Engineer: The target is an endospore appendages core domain-containing protein from Legionellaceae.

Target sequence: MMKQLNILFLTISMLFTAHQAQAMNLDLAPKGDKVLTNNTMWTIHATCHIHASSAKKTIKIHGVKNNSQVNGKSLNAGQTTSMTVYAEKTVQVTAEPGAQVSIMNLSNEAVQAVCST

Starting nanobody, numbered sequentially along the chain: QVQLQESGGGLVQAGGSLRLSCAASGSTSRITNMGWYRQAPGKEREFVATIALNGSTTYADSVKGRFTISRDNAKNTVYLQMNSLKPEDTAVYYCAVGRGFFSVDRDDFDYWGQGTQVTVSS

In silico complex, binder last:
């Protein structure tokens, strides 16, 4: 009984570690836009670290398919939200399987994000 | 390292049908997005269709209603059923796969097949 529980715990830890190894870069040009899609069969919970100048910049996010959340705010298909980003801000993202959003950089400066799960 | 093997191309009359297949082998456990692209002589490679791991699909406007993308995750294989083919569908068709948890725009693919020729005669 106890030996099987130890093996199961290690297996779960290895799967959890594998998910935490995934990261991706997002580069938003001045006045540029990007479309992101969750390509997986599971809900993604990601932390995105913004890398930008100290000047405040506005990012507009529009839900295209399925359901997403940005800092706890829902973005279903057709819904839009705006956020202010600058310097090293952190953004929490949740995206259901196949969720799709359009992200628009409304500022005159580039914005980078590094997102990891 | 992922290897892609395309099949199913050929010569067909306008109005006809073809089914393309692309089997992925190697390090396939991290494949999330699969798709088809095409390139006609003298033109840039263009998007045809993609399918996410959960089965969600996206199509180019030029093929909507005529082409159907599908996948078999157990076989790591993506398919393209092409119906009502037109001479303008003539191209080399490329299979593509990606490993990212997000795709950016529709061009974020890591591995590409060698292509299979589709020729539609009038």
């Amino acid at each position: 009984m106890m030996k099987q529980l130890n093996i199961l715990f290690l297996t779960i830890s290895m799967l959890f570690t594998a998910h935490q190894a995934q990261a991706m870069n997002l580069d938003l040009a001045p006045k540029g836009d990007k479309v992101l899609t969750n390509n997986t069969m599971w809900t993604i919970h990601a932390t995105c670290h913004i890398h930008a100048s100290s000047a405040k910049k506005t990012i507009k996010i529009h839900g295209v398919k399925n359901n997403s959340q940005v800092n706890g705010k829902s973005l279903n298909a057709g819904q839009t939200t705006s956020m202010t980003v600058y310097a090293e801000k952190t953004v929490q993202v949740t995206a259901e399987p196949g969720a799709q959003v359009s992200i628009m950089n409304l500022s005159n400066e580039a914005v980078q994000a590094v997102c990891s799960t | 390292q992922v290897q892609l093997q395309e099949s199913g191309g050929g010569l067909v009359q306008a109005g006809g049908s073809l089914r393309l297949s692309c089997a992925a082998s190697g390090s396939t456990s991290r494949i999330t997005n699969m798709g088809w692209y095409r390139q006609a002589p003298g033109k840039e490679r263009e998007f045809v269709a993609t399918i996410a791991l959960n089965g969600s699909t996206t199509y180019a406007d030029s093929v909507k209603g005529r082409f159907t993308i599908s996948r078999d995750n157990a076989k790591n294989t993506v398919y393209l059923q092409m119906n009502s083919l037109k001479p303008e569908d003539t191209a080399v068709y490329y299979c593509a796969v990606g490993r990212g948890f997000f795709s950016v725009d529709r061009d974020d693919f890591d591995y590409w097949g060698q292509g299979t020729q589709v020729t539609v005669s009038s």

Analyst: Every structure and binding outcome here is computed, not measured.

Engineer: What happens to binding if we go with F102Y/S103L/V104M in the nanobody?

Analyst: It is predicted to get weaker. In the baseline's CDR3, F102 rests against target M24, L36, N38 and I44, S103 hydrogen-bonds to target T37 and N39, and V104 touches target K34. The mutant has no reliable placement. Adding a hydroxyl in a mostly greasy patch or removing serine's could each be costly.

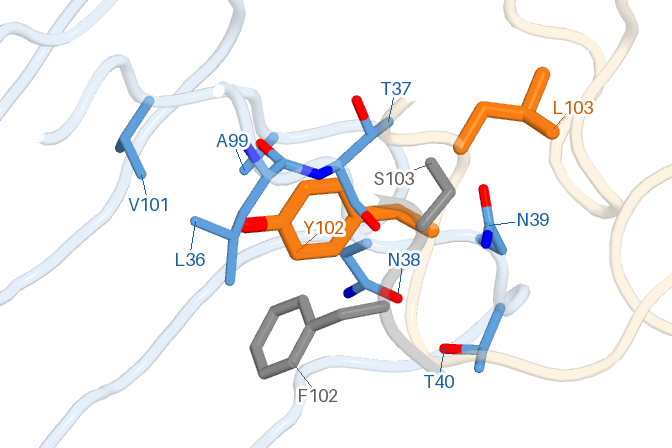
F102Y/S103L overlaid on the baseline pose near target L36, T37 and N39, with old side chains gray, new ones orange and target residues blue. Here and below, any dashes link polar atoms that lie close in one sampled model; the discussion ignores those that don't recur across predictions.

Engineer: Is F101L/F102K/D105E a predicted gain-of-affinity combination?

Analyst: No, it reduces predicted affinity. In CDR3, F101 lies against target Q22, A23, M24, I44 and T117, and D105 forms a salt bridge with target K34. The mutant cannot be positioned with confidence. Losing both rings and putting a charge in F102's hydrophobic site are plausible causes.

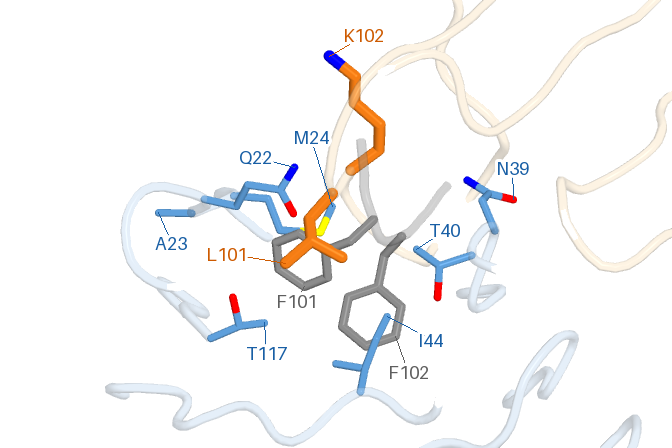
F101L/F102K overlaid on the baseline pose near target Q22, M24 and I44.

Engineer: Is G100S/S103K predicted to bind less well than the baseline?

Analyst: No, comparable binding is predicted, so the baseline stays. G100 grazes target N39, while S100 grazes target M24. K103 keeps the backbone bond to target T37 and leans on N39 instead of hydrogen-bonding to it. Binder F101 loses its backbone bond to N39, and binder N54 leaves target M41. Position 103 may tolerate change because its T37 bond needs no particular side chain.

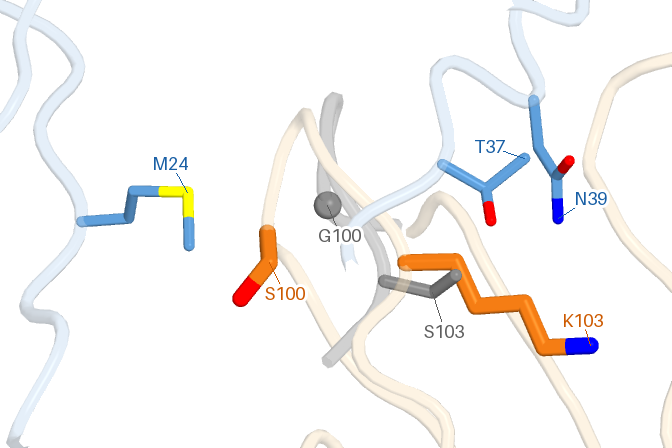
G100S/S103K with target M24, T37 and N39.

Engineer: Would L53V hurt how this binder sticks to the target?

Analyst: No, it is predicted to have no real effect, though the mutant's pose is uncertain. L53, in CDR2, covers target T40, M41 and W42 and bonds to target N39 through its backbone. Whether the shorter valine preserves any of that is unclear, and we keep leucine.

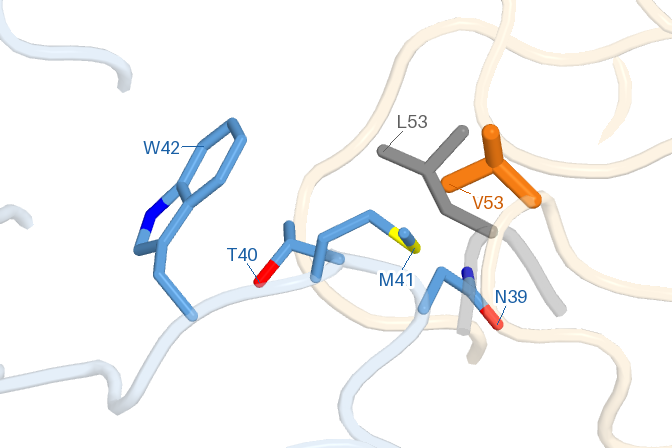
L53V with target N39, T40, M41 and W42.

Engineer: Is predicted binding preserved, improved or reduced following N33D/F102Y?

Analyst: Reduced, by prediction. N33, in CDR1, touches target N39, and aspartate puts a charge there. Tyrosine again brings a hydroxyl to the site by target M24 and I44. With no dependable pose, neither can be singled out.

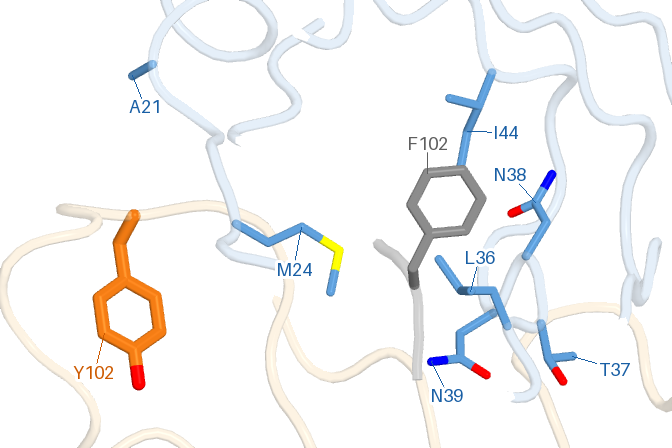
F102Y overlaid on the baseline pose near target M24, L36 and I44.

Engineer: Can you tell me whether N33G/F102Y/D105P damages the interface?

Analyst: Yes, predicted binding suffers, and no clear pose emerges. Glycine removes the side chain touching target N39. Proline has neither the charge to pair with target K34 nor a backbone NH to offer target V35, which D105 hydrogen-bonds to. F102Y keeps appearing in mutants predicted to be weaker, but never alone.

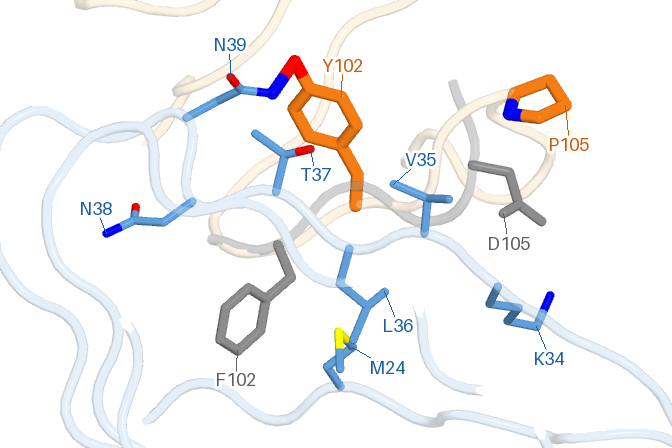
F102Y/D105P with target M24, K34, V35 and L36.

Engineer: What happens to binding with R30G/L53W/F101L?

Analyst: It is expected to weaken. R30, in CDR1, only brushes target Q22, but L53 and F101 both have substantial contacts. Tryptophan might crowd target T40, M41 and W42, and leucine gives up the flat ring at 101. The mutant's placement is too uncertain to tell.

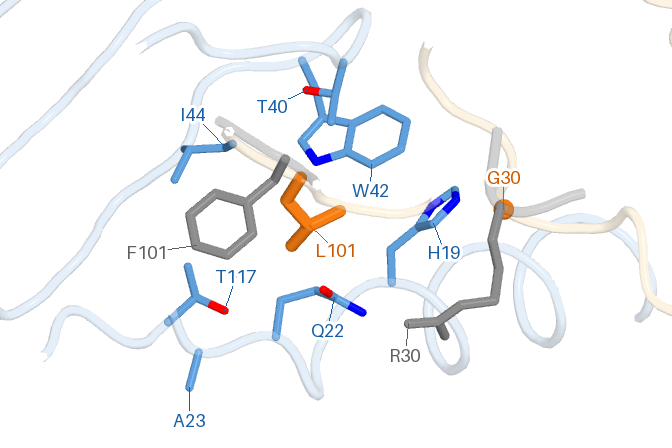
R30G/F101L with target Q22, A23, T40 and W42.

Engineer: Is D108F a predicted gain-of-affinity substitution?

Analyst: No, predicted affinity falls. D108 has no lasting contact with the target and the mutant has no trustworthy pose, so contacts don't explain this. The aspartate may help shape CDR3.

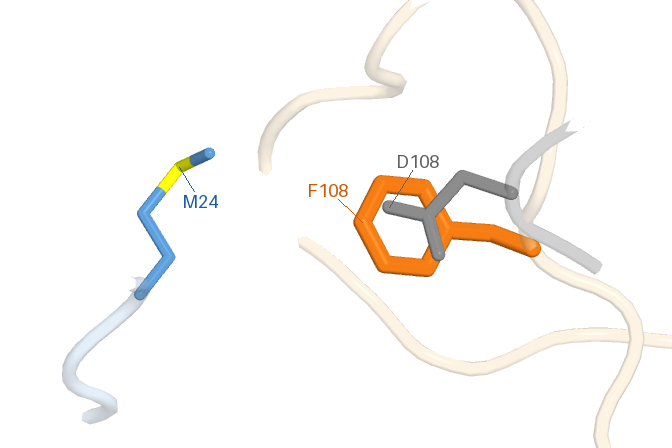
D108F with target M24.

Engineer: Would T32D/V104F be expected to bind less well than the baseline?

Analyst: Yes, weaker binding is predicted. T32, in CDR1, sits against target N39, and V104 against target K34. A charge at the former or a bulky ring at the latter could disturb the fit, but the mutant's position is unresolved.

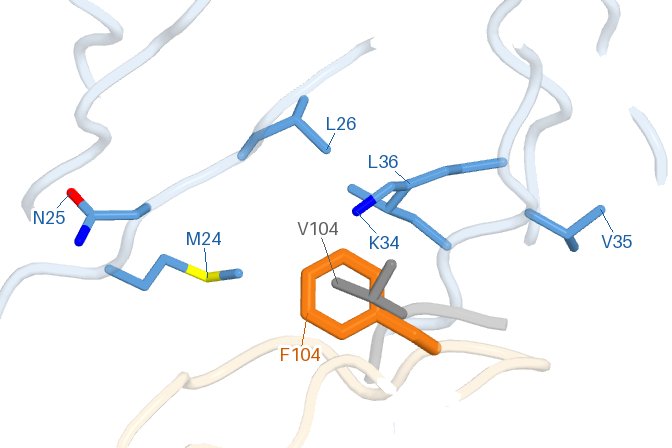
V104F with target M24, L26, K34 and L36.

Engineer: Would T32I/F102I/D105N hurt how it sticks?

Analyst: Yes, it's predicted to hurt, and the pose is again unreliable. The mutant enlarges the side chain beside target N39, removes the ring from the site at target M24 and I44, and neutralizes the partner of target K34. Any of these could contribute.

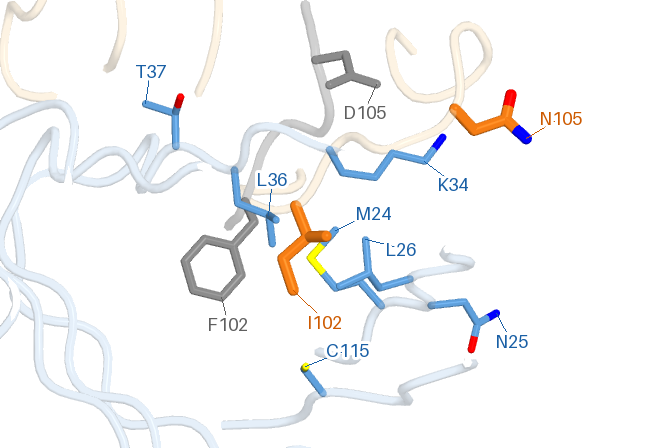
F102I/D105N overlaid on the baseline pose near target M24, K34 and L36.

Engineer: Is modelled binding preserved, improved or reduced following G100P/F101Y/S103A?

Analyst: Reduced, in the predictions, with no settled pose. Proline restricts the backbone where G100 skims target N39, tyrosine adds a hydroxyl to the ring near target Q22, and alanine drops the hydroxyl that can bond to N39. A distorted loop is one possibility.

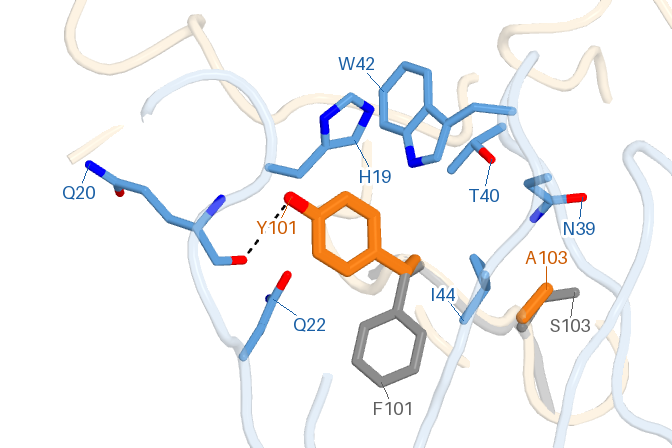
F101Y/S103A with target Q20, Q22, N39 and W42.

Engineer: Can you tell me whether A52R/F102W/V104I damages the interface?

Analyst: No, predicted binding benefits greatly, and this becomes the baseline. In CDR2, A52 merely touches target N39, whereas R52 hydrogen-bonds to it and reaches target T37. W102 keeps target M24 and I44, gives up L36 and N38, and gains a backbone bond to N39. I104 adds target M24 to its K34 contact.

Elsewhere, binder R30 bonds to target Q20, binder N54 bonds to the backbone of target N38 and N39, and binder F101 leaves target I44. Fuller hydrophobic coverage and a richer polar network probably help, though the credit can't be divided among the mutations.

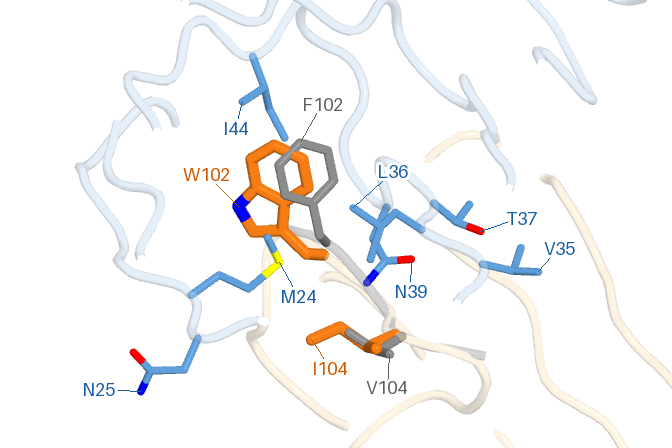
F102W/V104I with target M24, L36, N39 and I44.

Engineer: On that baseline, what happens if we go with G100R/F101Y?

Analyst: Predicted binding improves, and we carry both forward. R100 keeps glycine's backbone bond to target N39 and adds a bond to the backbone of target A23. Y101 retains the ring's contacts with target Q22, T40 and W42, and now also touches target Q20 and bonds to its backbone. Binder W102 gains target T117 but loses its N39 bond. Both new side chains seem to satisfy exposed backbone groups, so tyrosine may not be what troubles G100P/F101Y/S103A.

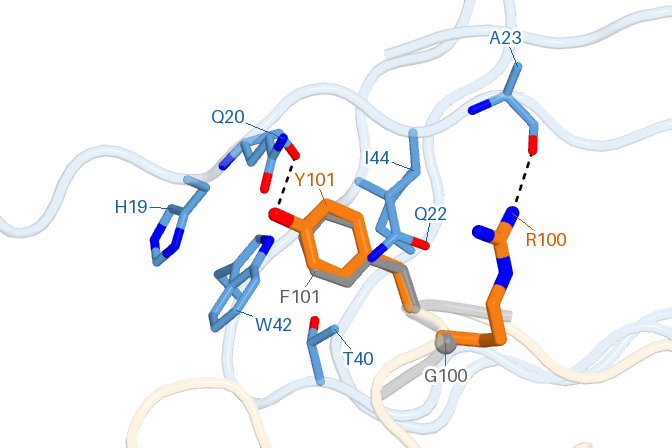
G100R/F101Y with target Q20, Q22, A23 and W42.

Engineer: Is Y101K a predicted gain-of-affinity substitution?

Analyst: No, it sharply reduces predicted affinity. K101 still meets target Q22 and T40 and keeps the backbone bond to N39, but loses Q20, W42 and the Q22 bond. Binder R30 and N54 lose hydrogen bonds too, and binder R52 ends up near the like charge of target K65. A flexible, charged chain apparently cannot replace a broad ring here.

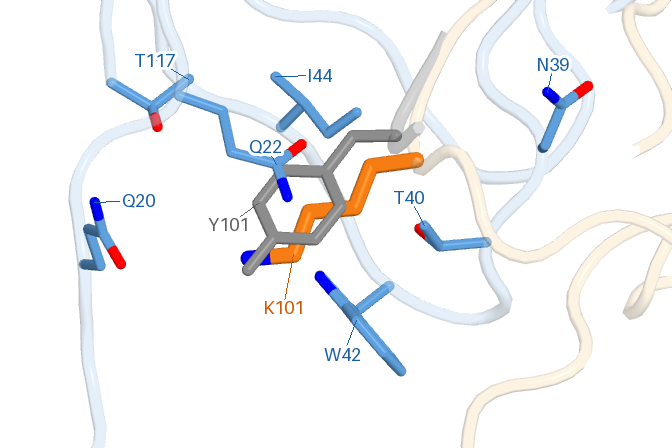
Y101K with target Q20, Q22, T40 and W42.

Engineer: Is R99G/S103G/I104T predicted to bind less well than the baseline?

Analyst: Yes, much weaker binding is predicted. G99 and G103 keep the backbone bonds to target Q22 and T37, but serine's bond to target N39 goes. I104 covers target M24, L26 and K34, while T104 touches only L36. Binder D105 loses its salt bridge, and binder L53 slips off target T40. Less hydrophobic contact and a floppier CDR3 are likely contributors.

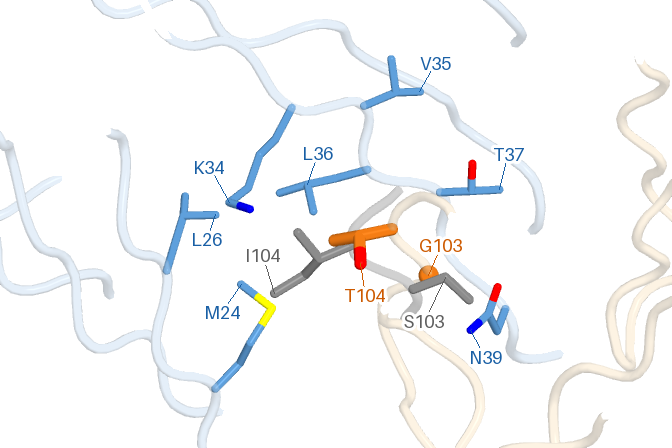
S103G/I104T with target M24, L26, K34 and N39.

Engineer: Would Y101E/S103H/D105Y hurt how it sticks?

Analyst: Yes, it's predicted to hurt badly, leaving no credible pose. Glutamate replaces the ring beside target W42, histidine replaces the small serine by target N39, and tyrosine removes the charge facing target K34. Several anchors are probably disrupted at once.

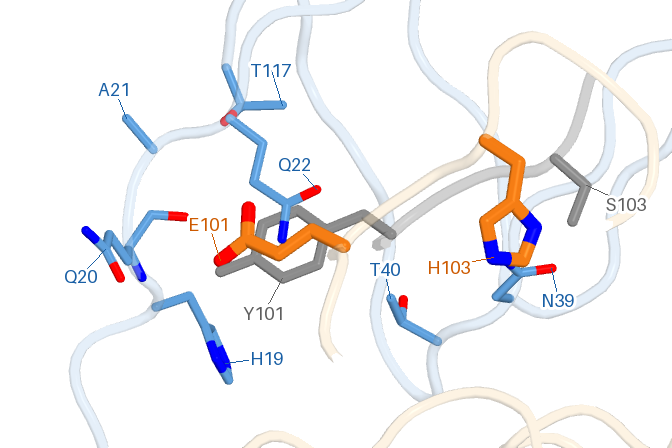
Y101E/S103H overlaid on the baseline pose near target Q20, Q22, N39 and T40.

Engineer: Is computed binding preserved, improved or reduced following Y101Q/D105V?

Analyst: Reduced, according to the predictions. Q101 holds target Q22, T40, W42 and the N39 backbone bond, but loses Q20. V105 keeps backbone pairing with target V35 and touches target T37 and Q100, but forfeits the K34 salt bridge. As with Y101K, binder R30 and N54 lose bonds and binder R52 nears target K65. Neutral glutamine may be a milder replacement than lysine, though D105V clouds the comparison.

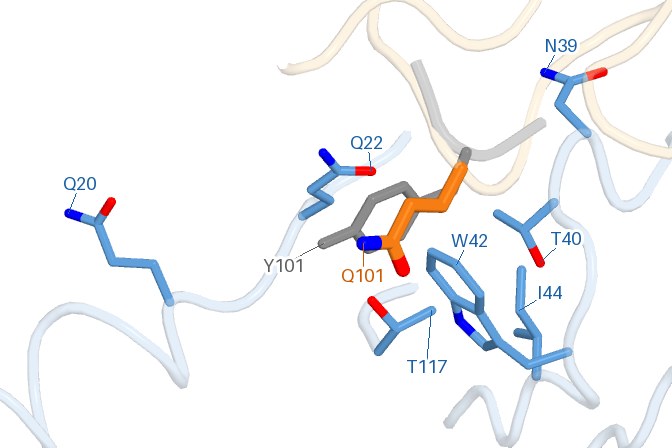
Y101Q with target Q20, Q22, T40 and W42.

Engineer: Can you tell me whether T32V damages the interface?

Analyst: No, predicted binding benefits, and we keep it. T32 only skims target N39 and T40 in the baseline, while V32 settles against N39. Binder L53 gains target W42 and binder N54 engages N39 more closely, although R52 leaves target T37, and R100 and S103 lose their N39 bonds. Swapping a hydroxyl for a methyl at nearly constant size probably gives a snugger fit. Aspartate and isoleucine appear here only alongside other mutations, so they say little about this position.

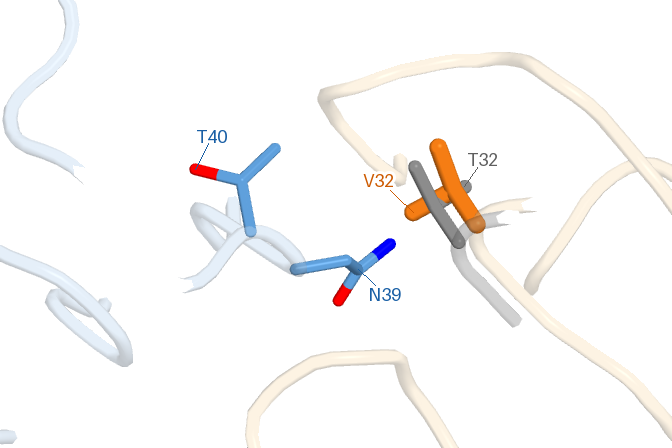
T32V with target N39 and T40.

Engineer: Which design is best overall, and what does this target want?

Analyst: The best carries T32V/A52R/G100R/F101Y/F102W/V104I. It has a confidently modelled interface and is predicted to bind far better than the start.

Final sequence: QVQLQESGGGLVQAGGSLRLSCAASGSTSRIVNMGWYRQAPGKEREFVATIRLNGSTTYADSVKGRFTISRDNAKNTVYLQMNSLKPEDTAVYYCAVGRRYWSIDRDDFDYWGQGTQVTVSS

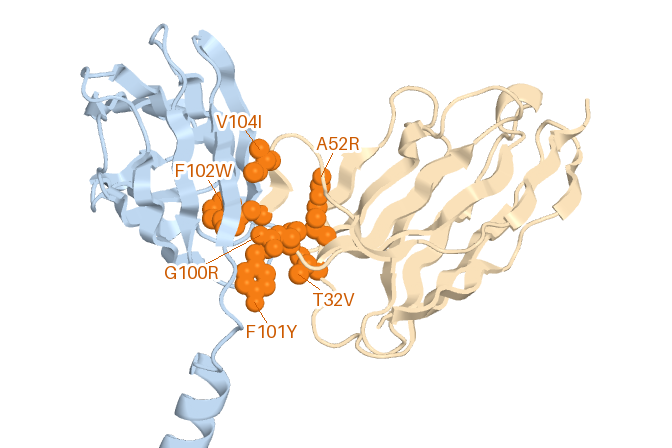
The final complex, with the target pale blue, the binder pale orange and the side chains that differ from the start as orange spheres.

Analyst: The predictions favor a binder that surrounds target N39 from all three CDRs, with a compact nonpolar V32, arginine at 52, backbone bonds from L53, N54 and Y101, and a hydrogen bond from D107.

CDR3 carries most of the rest. It does best with tyrosine at 101 against target Q20, Q22, T40 and W42, tryptophan at 102 against target M24 and I44, and a branched hydrophobe at 104 against target M24, L26 and K34. R100 reaches the backbone of target A23, positions 103 and 105 pair with the backbone of target T37 and V35, and aspartate at 105 meets the charge of target K34.

The clearest things to avoid are lysine at 101 and phenylalanine at 108, each predicted to be unfavorable alone. Evidence from combined mutations also argues, less firmly, against losing either aromatic ring, making 104 polar, removing the charge at 105, or putting proline or extra glycines in CDR3.